Student: The target is a protein from Eubacteriales containing a PadR transcription regulator N-terminal domain, and the binder is an antibody Fv.

The target sequence, which may be just one domain, is: MTLPLSAPMLDLLVLSVIAEEDAYGYQIGRIIKRASATMKDSALYPILKRLQENHFVETYDRQFQGRNRKYYTITDAGRQYLAELTEEWERYRTVVDDIVKGGNLS

The starting binder is: VH: EVQLVQSGAEVKKPGASVKVSCKASGYTFTMFNIHWVRQAPGQGLEWIGGIKPYNGETFYRRKFQGRVTMTADTSTSTVYMELSSLRSEDTAVYYCARVSRVTGAMQYWGQGTLVTVSS VL: DVQVTQSPSSLSASVGDRVTITCRSSESIKSDYGITILSWYLHKPGKAPQLLIYEADELESGVPDRFSGSGSGTDFTLTISSLQPEDFATYYCQQSDEYLYTFGQGTKVEIK

Backbone model:
């Protein structure tokens, strides 16, 4: 059994990966599946497309040894959105930990 | 620009400990693991272990388990590797390296720190 | 533990030669925690190692395209298509997973 991830949480994970290093879809998918083992490659494409359409990421192609790979790079707007998502995650994580592990629930 | 700058050369006697520092700059320190690799004279590269700076979790090659301790100081963006109970075969150049989150490759390396263990 | 063996241990070649170095690991990818990744490094005396190839066959940024990698499973190859004077070095393959990194013993390339 796995806990499903919301769309904003998936945006957070994807942007966190590419904010530090440009990456192509296979690399992104491999990493995200560690957190969401049931996620299929077909589910990743709509996320990347939405982020690109909203100008949070851009793409470029790299070709080496006859292979063409589409790399994703984060934009300034993407970094701003990532900062907002990160702040929301920290608040969410703290509350969840207080409930699950113990803490003040007032 | 990503940079890893290590502390200077050390000379130690057998049985002592050495602590080598690796100061990182040019990136978000907590987001990348730092690994340590050494090369003894006439030998190949040997992986020692690594550390996750954001939570301090470490993982060591079995050969070094019990003799190596790695720590991270997020306030100074510095990783430390301490090797205890030094022997002559621990004489080596010690490198820190930052590992890519997406490829697992060691993309950026420190300049190296020569540790000499002699009586 | 994973063993990684390079062949040959050393070689001598002339500028312009095609050089091939092989790397064989004792295990393929079997970890539930990640994919075993293979990389190639160049190391010159007095300098830090330099990444050449990652994910077996991807060229690192800034590395000349005379370097290429190939292979899968347990058998991997680094090729230098036309050896240059600056390619005198020792070359290492490295297999890794989430918790374990293993270098080959190295291949010393000497230029005549």
């Amino acid at each position: 059994m796995t806990l499903p991830l919301s769309a904003p949480m998936l945006d957070l994970l994807v942007l966190s990966v590419i904010a530090e290093e440009d990456a192509y879809g296979y690399q992104i998918g491999r990493i995200i599946k560690r957190a969401s083992a049931t996620m299929k490659d077909s589910a990743l494409y709509p996320i990347l497309k939405r982020l690109q359409e909203n100008h949070f990421v851009e793409t470029y192609d790299r070709q080496f040894q006859g292979r063409n790979r589409k790399y994703y790079t984060i934009t300034d707007a993407g970094r701003q959105y990532l900062a907002e998502l990160t702040e929301e995650w920290e608040r969410y994580r703290t509350v969840v930990d207080d409930i699950v592990k113990g803490g003040n629930l007032s | 620009e990503v940079q890893l700058v290590q502390s200077g050369a050390e000379v130690k006697k057998p049985g002592a400990s050495v602590k080598v520092s690796c100061k990182a700059s040019g990136y978000t320190f907590t987001m990348f693991n730092i690994h340590w690799v050494r090369q003894a004279p006439g030998q190949g590269l040997e992986w020692i272990g690594g550390i996750k700076p954001y939570n301090g979790e470490t993982f060591y090659r079995r050969k070094f388990q019990g003799r190596v301790t790695m720590t991270a100081d997020t306030s100074t963006s510095t990783v430390y590797m301490e090797l205890s109970s030094l022997r002559s075969e621990d004489t080596a150049v010690y490198y820190c390296a930052r590992v890519s989150r997406v490829t697992g490759a060691m993309q950026y390396w420190g300049q190296g720190t020569l540790v000499t263990v002699s009586s | 533990d994973v063993q990684v063996t390079q062949s040959p241990s050393s070689l001598s070649a002339s500028v312009g030669d095609r050089v091939t170095i092989t790397c064989r690991s004792s295990e393929s990818i079997k970890s539930d925690y990640g994919i075993t990744i293979l990389s190639w490094y160049l190391h010159k005396p007095g300098k830090a190692p330099q990444l050449l190839i990652y994910e077996a066959d991807e060229l690192e940024s800034g590395v000349p395209d005379r370097f290429s990698g190939s292979g899968s499973g347990t058998d991997f190859t680094l090729t230098i298509s036309s050896l240059q004077p600056e390619d005198f070095a020792t070359y290492y393959c490295q297999q890794s997973d989430e918790y374990l990194y293993t270098f080959g013993q190295g291949t010393k390339v000497e230029i005549k």

Where do they meet?

Tutor: The site spans target helices, adjoining loops and strands, with a mix of charged and aromatic side chains. All structures and outcomes here are computed, not measured. Binder residues carry VH or VL, target residues have no prefix, and numbering is sequential along each chain.

Student: What does VH T28->I do?

Tutor: Predicted affinity decreases sharply, so the start remains our reference, the best design so far. This CDR-H1 threonine only grazes E20, yet with isoleucine the binder cannot be placed reliably. So light a contact does not explain the loss.

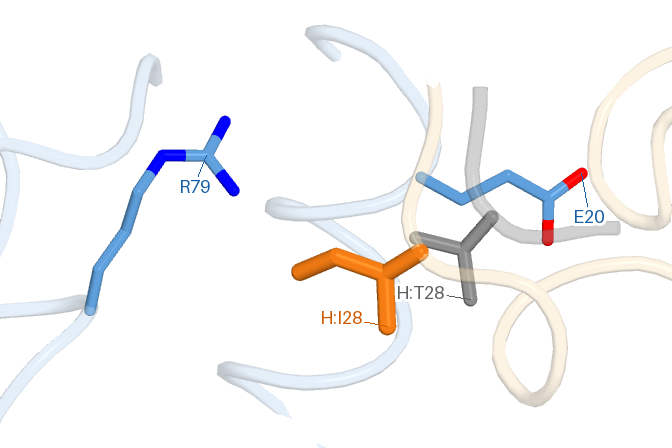
VH T28->I is shown near E20 and R79, with the old side chain gray, the new one orange and target residues blue. Here and below, any dashes link polar atoms that lie close in one sampled model; some don't hold up in repeat predictions, and the text doesn't count them.

Student: How about VH T103->N + VL Y33->F?

Tutor: This variant ranks higher and becomes the reference. VH 103, in CDR-H3, brushes Q27 and R30 both before and after. In CDR-L1, VL Y33 hardly reaches R34, whereas VL F33 lies against Y26, G29, R30, K33, M39, K40 and D41. Packing also appears between VH R101 and E20, VL D32 and R30, and VL I35 and Q27. The ring makes the more visible change, but the replacements come together, so neither can take the credit.

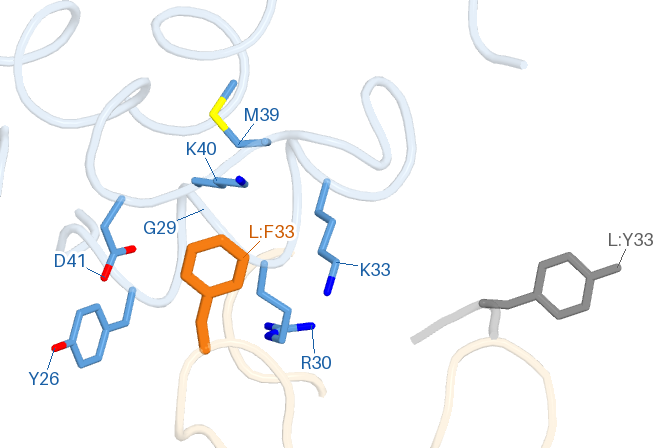
VL Y33->F is shown with Y26, G29, R30, K33, M39, K40 and D41, the old binder laid onto the new pose.

Student: And VH G104->F?

Tutor: The modelled interface deteriorates, and the reference stands. Neither residue makes lasting contact with the target. VL E58 gains packing against R69, but VH R101 loses its packing against E20, and VH V102 loses its packing and backbone hydrogen bond with E21. In this setting, the ring may disturb CDR-H3 without finding a partner.

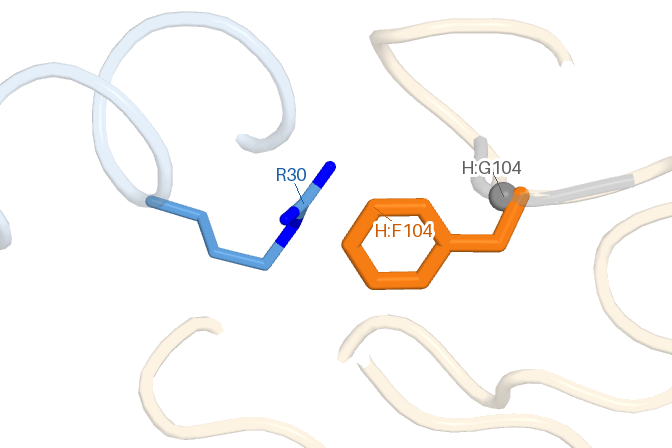
VH G104->F is shown with R30.

Student: What happens with VL F33->E?

Tutor: The ranking is about the same, and VL F33 stays. Glutamate gives up all the ring's steady contacts, and VL I35 comes off Q27, while VL E58 gains packing against R69. That suggests the broad aromatic contact contributes less than its size implies.

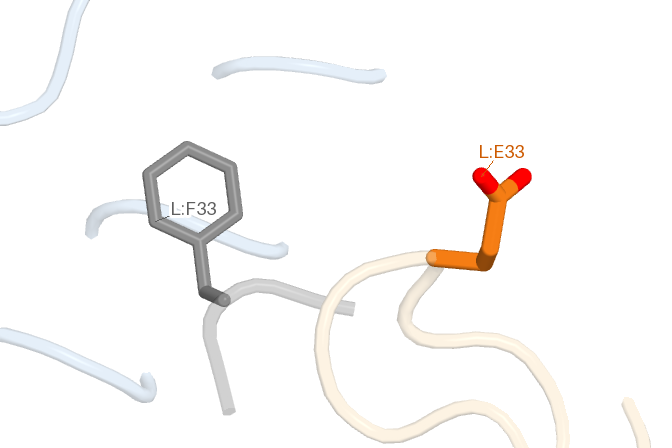
VL F33->E is shown with the old binder laid onto the new pose and no target residue close enough to draw.

Student: What about VL I37->D?

Tutor: Predicted affinity increases, and the replacement is carried forward. Isoleucine in this CDR-L1 position only skims R30, while aspartate forms a salt bridge with it. A carboxylate complements arginine's positive charge as a hydrocarbon cannot, which probably explains the gain.

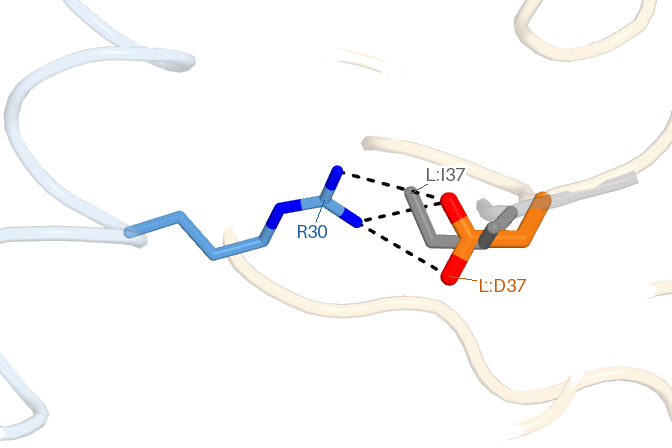
VL I37->D is shown with R30.

Student: How does VL F33->Y fare?

Tutor: It ranks level with the reference, which keeps phenylalanine. Both rings rest against Y26, G29, R30 and K33, so the hydroxyl seems unimportant here. This hints that VH N103 matters in the earlier pair, though the surrounding design has since changed.

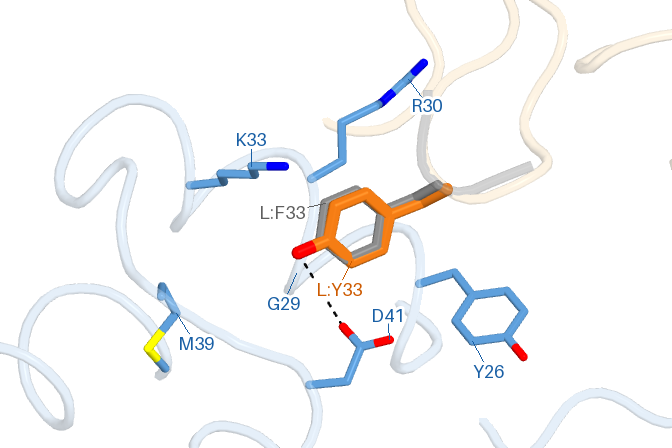
VL F33->Y is shown among Y26, G29, R30, K33, M39 and D41.

Student: And VH F32->S + VL D57->G?

Tutor: That pair ranks lower and is dropped. The VH F32 ring covers E20 and E21, and serine holds neither. In CDR-L2, VL D57 has packing and a backbone hydrogen bond with R67, while glycine merely brushes F64 and Q65. VH R101 also loses packing against E20. A new hydrogen bond from VH T28 to E20 and packing of VL E58 against F64 apparently fail to compensate. Either replacement could be responsible.

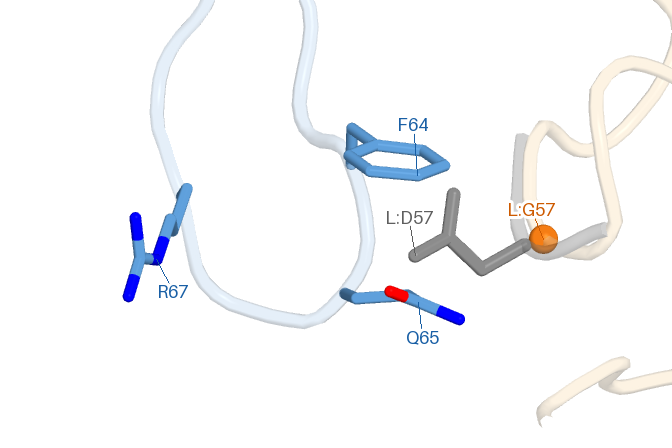
VL D57->G is shown with F64, Q65 and R67.

Student: What comes of VL Y54->Q + VL L59->F?

Tutor: The modelled interface deteriorates badly, so neither is kept. VL Y54, a framework residue, hydrogen bonds to R62 and Y71 on the target's strands, and the shorter glutamine has no stable contact. VL F59 lies against F64 and Q65, preserving leucine's contact with F64 but not its backbone hydrogen bond to R62.

Farther away, VH S100 and VH R101 lose their hydrogen bonds to E21, and VL K30 approaches the like-charged R30, although VH T28 gains a hydrogen bond to E20 and VH R98 a salt bridge to E21. The whole binder may be shifting, and the blame cannot be divided.

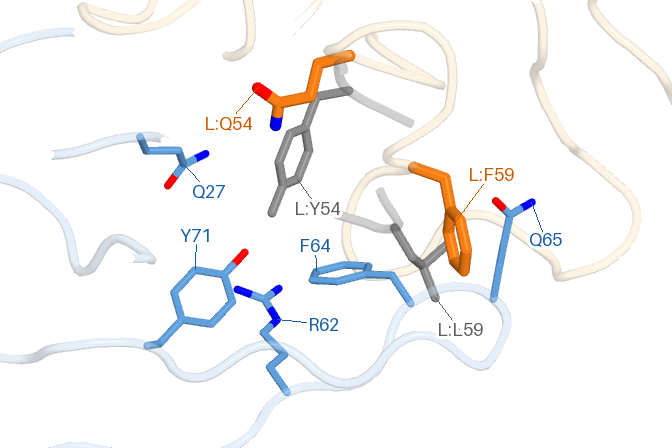
VL Y54->Q + VL L59->F is shown with Q27, R62, F64, Q65 and Y71.

Student: What does VL E60->Q do?

Tutor: Predicted affinity is essentially unchanged, as is the reference. Both side chains only just reach R62, so the negative charge seems to add little at this edge.

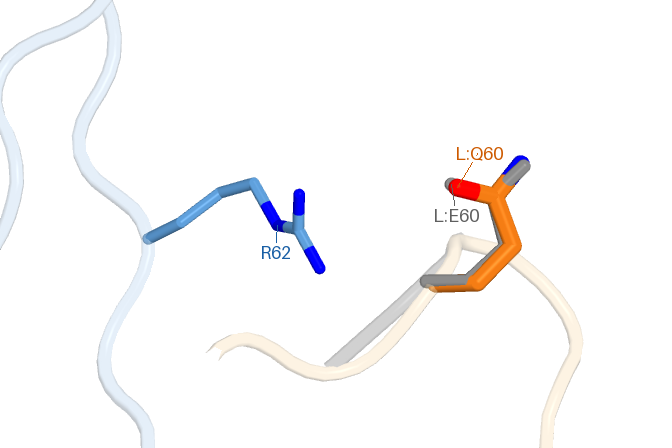
VL E60->Q is shown with R62.

Student: And VL F33->H?

Tutor: The variant ranks about the same, so VL F33 remains. Histidine keeps the packing against Y26, G29, R30 and K33 and adds a hydrogen bond to D41. Such a bond may bring little net gain, because both partners could otherwise bond with water.

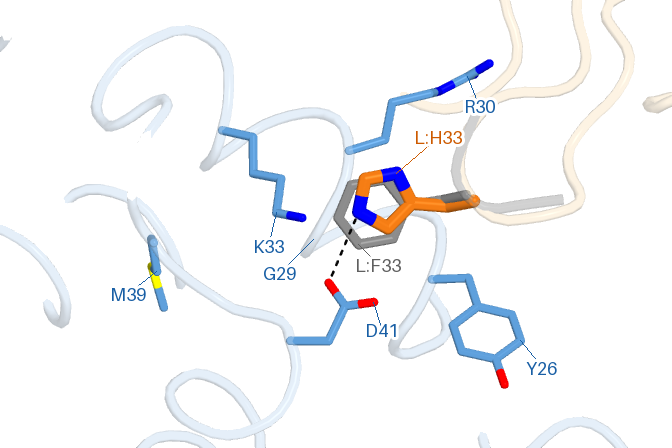
VL F33->H is shown among Y26, G29, R30, K33, M39 and D41.

Student: How about VH F32->K?

Tutor: It ranks far lower and is discarded. Phenylalanine sits against E20 and E21, but with lysine no dependable arrangement of the complex emerges. Despite those acidic neighbours, the position seems to need a ring's shape more than a positive charge. That also fits the loss in the pair containing serine here.

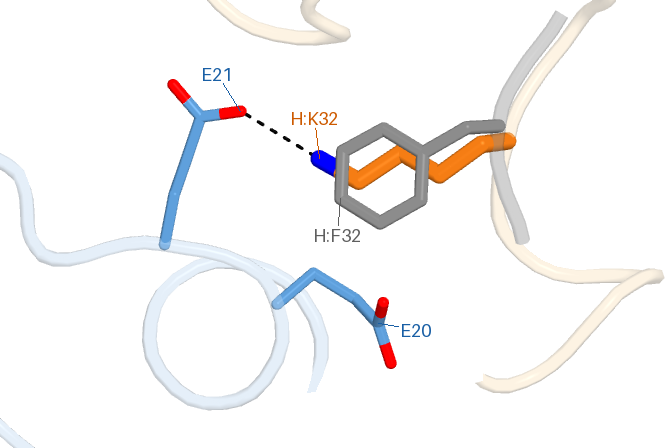
VH F32->K is shown with E20 and E21.

Student: What does VH G104->F do on the present reference?

Tutor: This time the modelled interface improves, giving a new reference. Where glycine has no steady contact, the ring now lies against R30. VH V102 gains packing against A23 while losing its backbone hydrogen bond to E21, and VL F33 reaches M39 and K40. The only sequence difference from the earlier attempt is VL D37, whose salt bridge may hold R30 where the ring can meet it. A replacement's value can depend on its neighbours.

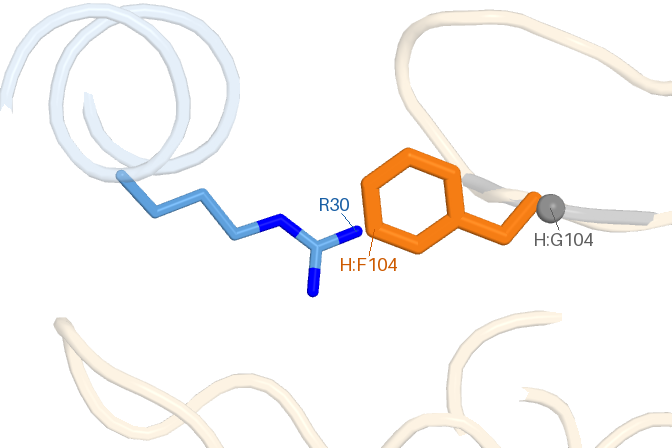
VH G104->F is shown with R30.

Student: And VH M31->K?

Tutor: Predicted affinity holds steady, and methionine stays. Both long side chains rest against E20, with no salt bridge from the lysine. The VL S31 hydrogen bond to R30 and VL D32 packing against K33 disappear without evident net cost.

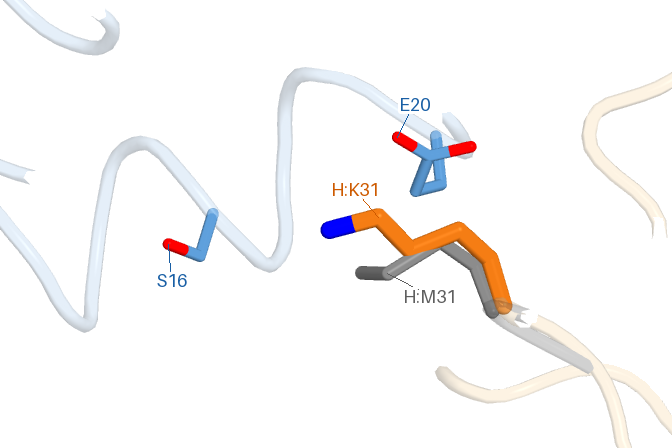
VH M31->K is shown with S16 and E20.

Student: What happens with VH S100->A?

Tutor: Predicted affinity decreases steeply, so serine is retained. Its hydroxyl hydrogen bonds to E21, which alanine scarcely touches. VH V102 also loses packing against E21 and A23, and VH F104 leaves R30. VH R98 gains a salt bridge to E21, while VH K52 comes near the similarly positive R34. That one hydroxyl probably helps position much of CDR-H3.

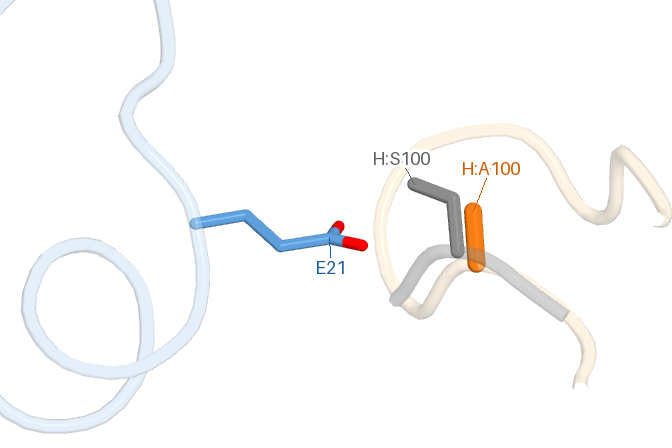
VH S100->A is shown with E21.

Student: How does VH R98->G fare?

Tutor: It ranks far below the reference and is set aside. The arginine has only marginal contact with E21, yet with glycine the binder's placement becomes uncertain. The contacts do not account for this; perhaps the arginine supports the base of CDR-H3, which flexible glycine would loosen.

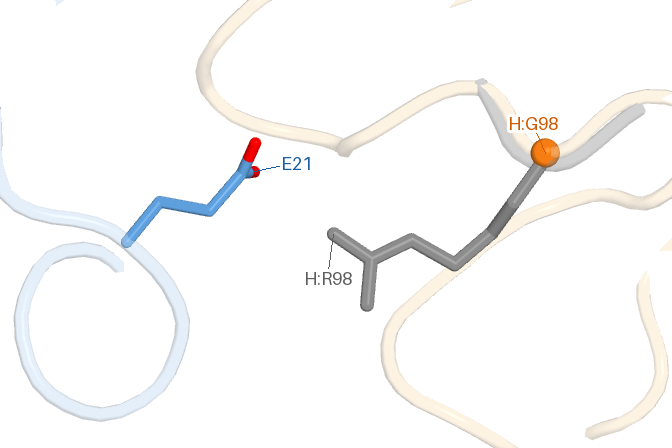
VH R98->G is shown with E21, the variant laid onto the earlier design's pose.

Student: What about VH R101->A?

Tutor: The modelled interface deteriorates severely, and arginine stays. Alanine preserves the backbone hydrogen bond to E21 but cannot supply arginine's hydrogen bond to the backbone of S16. Packing is also lost between VH V102 and I31, and from VL F33 to M39 and K40. The long side chain likely serves as an anchor.

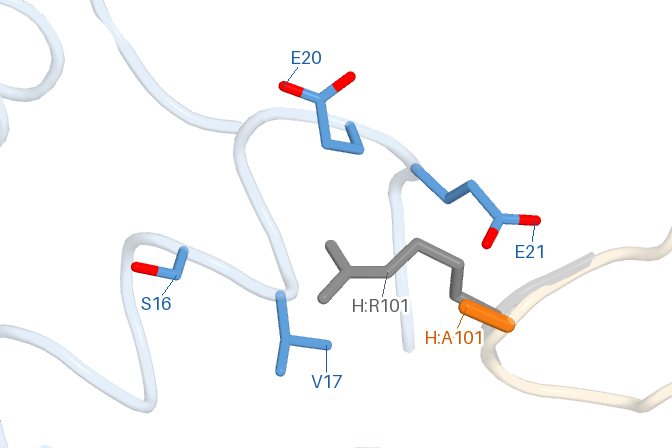
VH R101->A is shown with S16, V17, E20 and E21.

Student: And VL E98->K?

Tutor: The ranking hardly moves, and the reference keeps glutamate. Its salt bridge from CDR-L3 to R34 vanishes, lysine finds no steady partner, and VL F33 loses packing against K33. Since even a charge reversal is tolerated, this bridge appears dispensable.

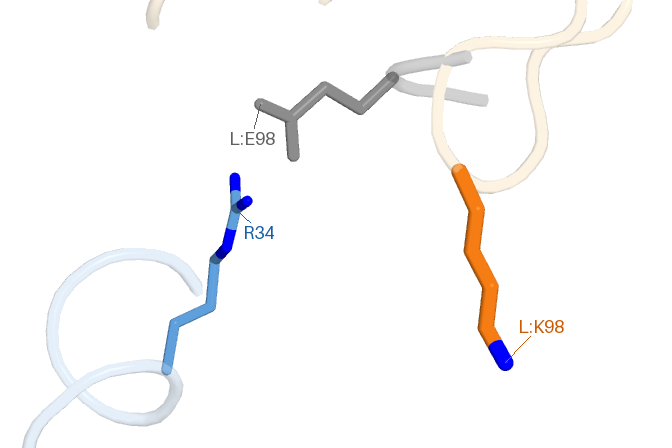
VL E98->K is shown with R34.

Student: What comes of VH V102->P + VH F104->L?

Tutor: Predicted affinity decreases greatly, and neither is adopted. In the reference, VH V102 nestles among E21, A23, Q27 and I31 and makes a backbone hydrogen bond to R30, while VH F104 lies against that same arginine. The variant yields no trustworthy pose. Proline may distort the loop, and leucine lacks a flat aromatic face, but their effects cannot be separated.

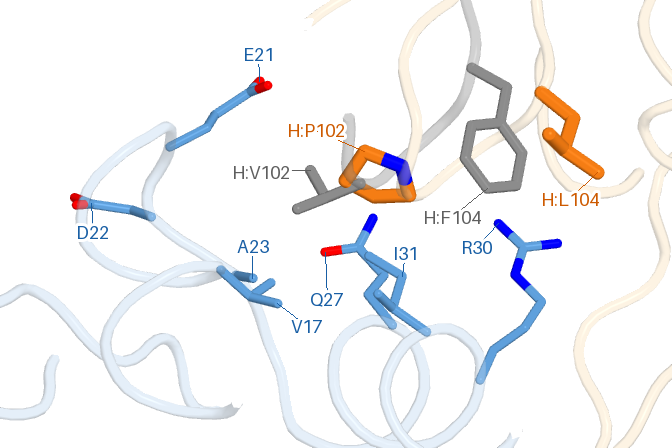
VH V102->P + VH F104->L is shown with V17, E21, D22, A23, Q27, R30 and I31.

Student: Which design is best overall?

Tutor: The one carrying VH T103->N + VH G104->F + VL Y33->F + VL I37->D. It ranks far higher than the start, and its interface is predicted with confidence.

Its sequence is: VH: EVQLVQSGAEVKKPGASVKVSCKASGYTFTMFNIHWVRQAPGQGLEWIGGIKPYNGETFYRRKFQGRVTMTADTSTSTVYMELSSLRSEDTAVYYCARVSRVNFAMQYWGQGTLVTVSS VL: DVQVTQSPSSLSASVGDRVTITCRSSESIKSDFGITDLSWYLHKPGKAPQLLIYEADELESGVPDRFSGSGSGTDFTLTISSLQPEDFATYYCQQSDEYLYTFGQGTKVEIK

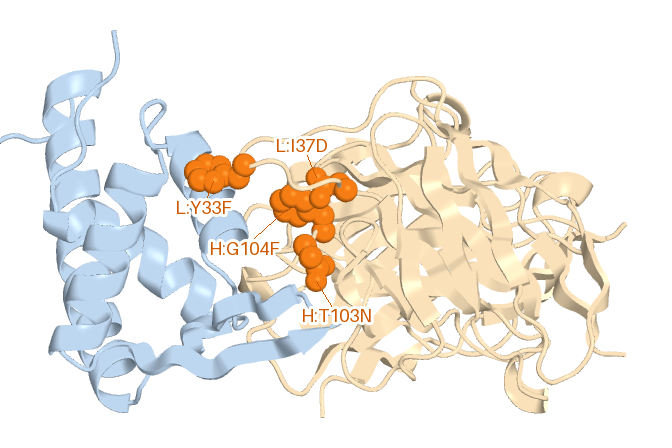
The whole final complex is shown with the target pale blue, the binder pale orange and side chains that differ from the start as orange spheres.

Student: So what does this target want from a binder?

Tutor: The predictions favor a close fit around E21 and R30. Near E21, that means a small hydroxyl at VH 100, an arginine at VH 101 reaching the backbone of S16, and an aromatic ring at VH 32. At R30, they favor an acid at VL 37 and, with that acid present, a ring at VH 104. They also support keeping VH V102, VH N103 and the strand-facing VL Y54, VL D57 and VL L59, though that evidence comes only from paired replacements.

VL 33, VL 60, VL 98 and VH 31 tolerate the changes tried, however persuasive some of their contacts look. The predictions argue against trimming the CDR-H3 hydrogen bond donors, trading the VH 32 ring for lysine because acids are nearby, or assuming that VH T28 and VH R98 are free to change because they hardly touch the target.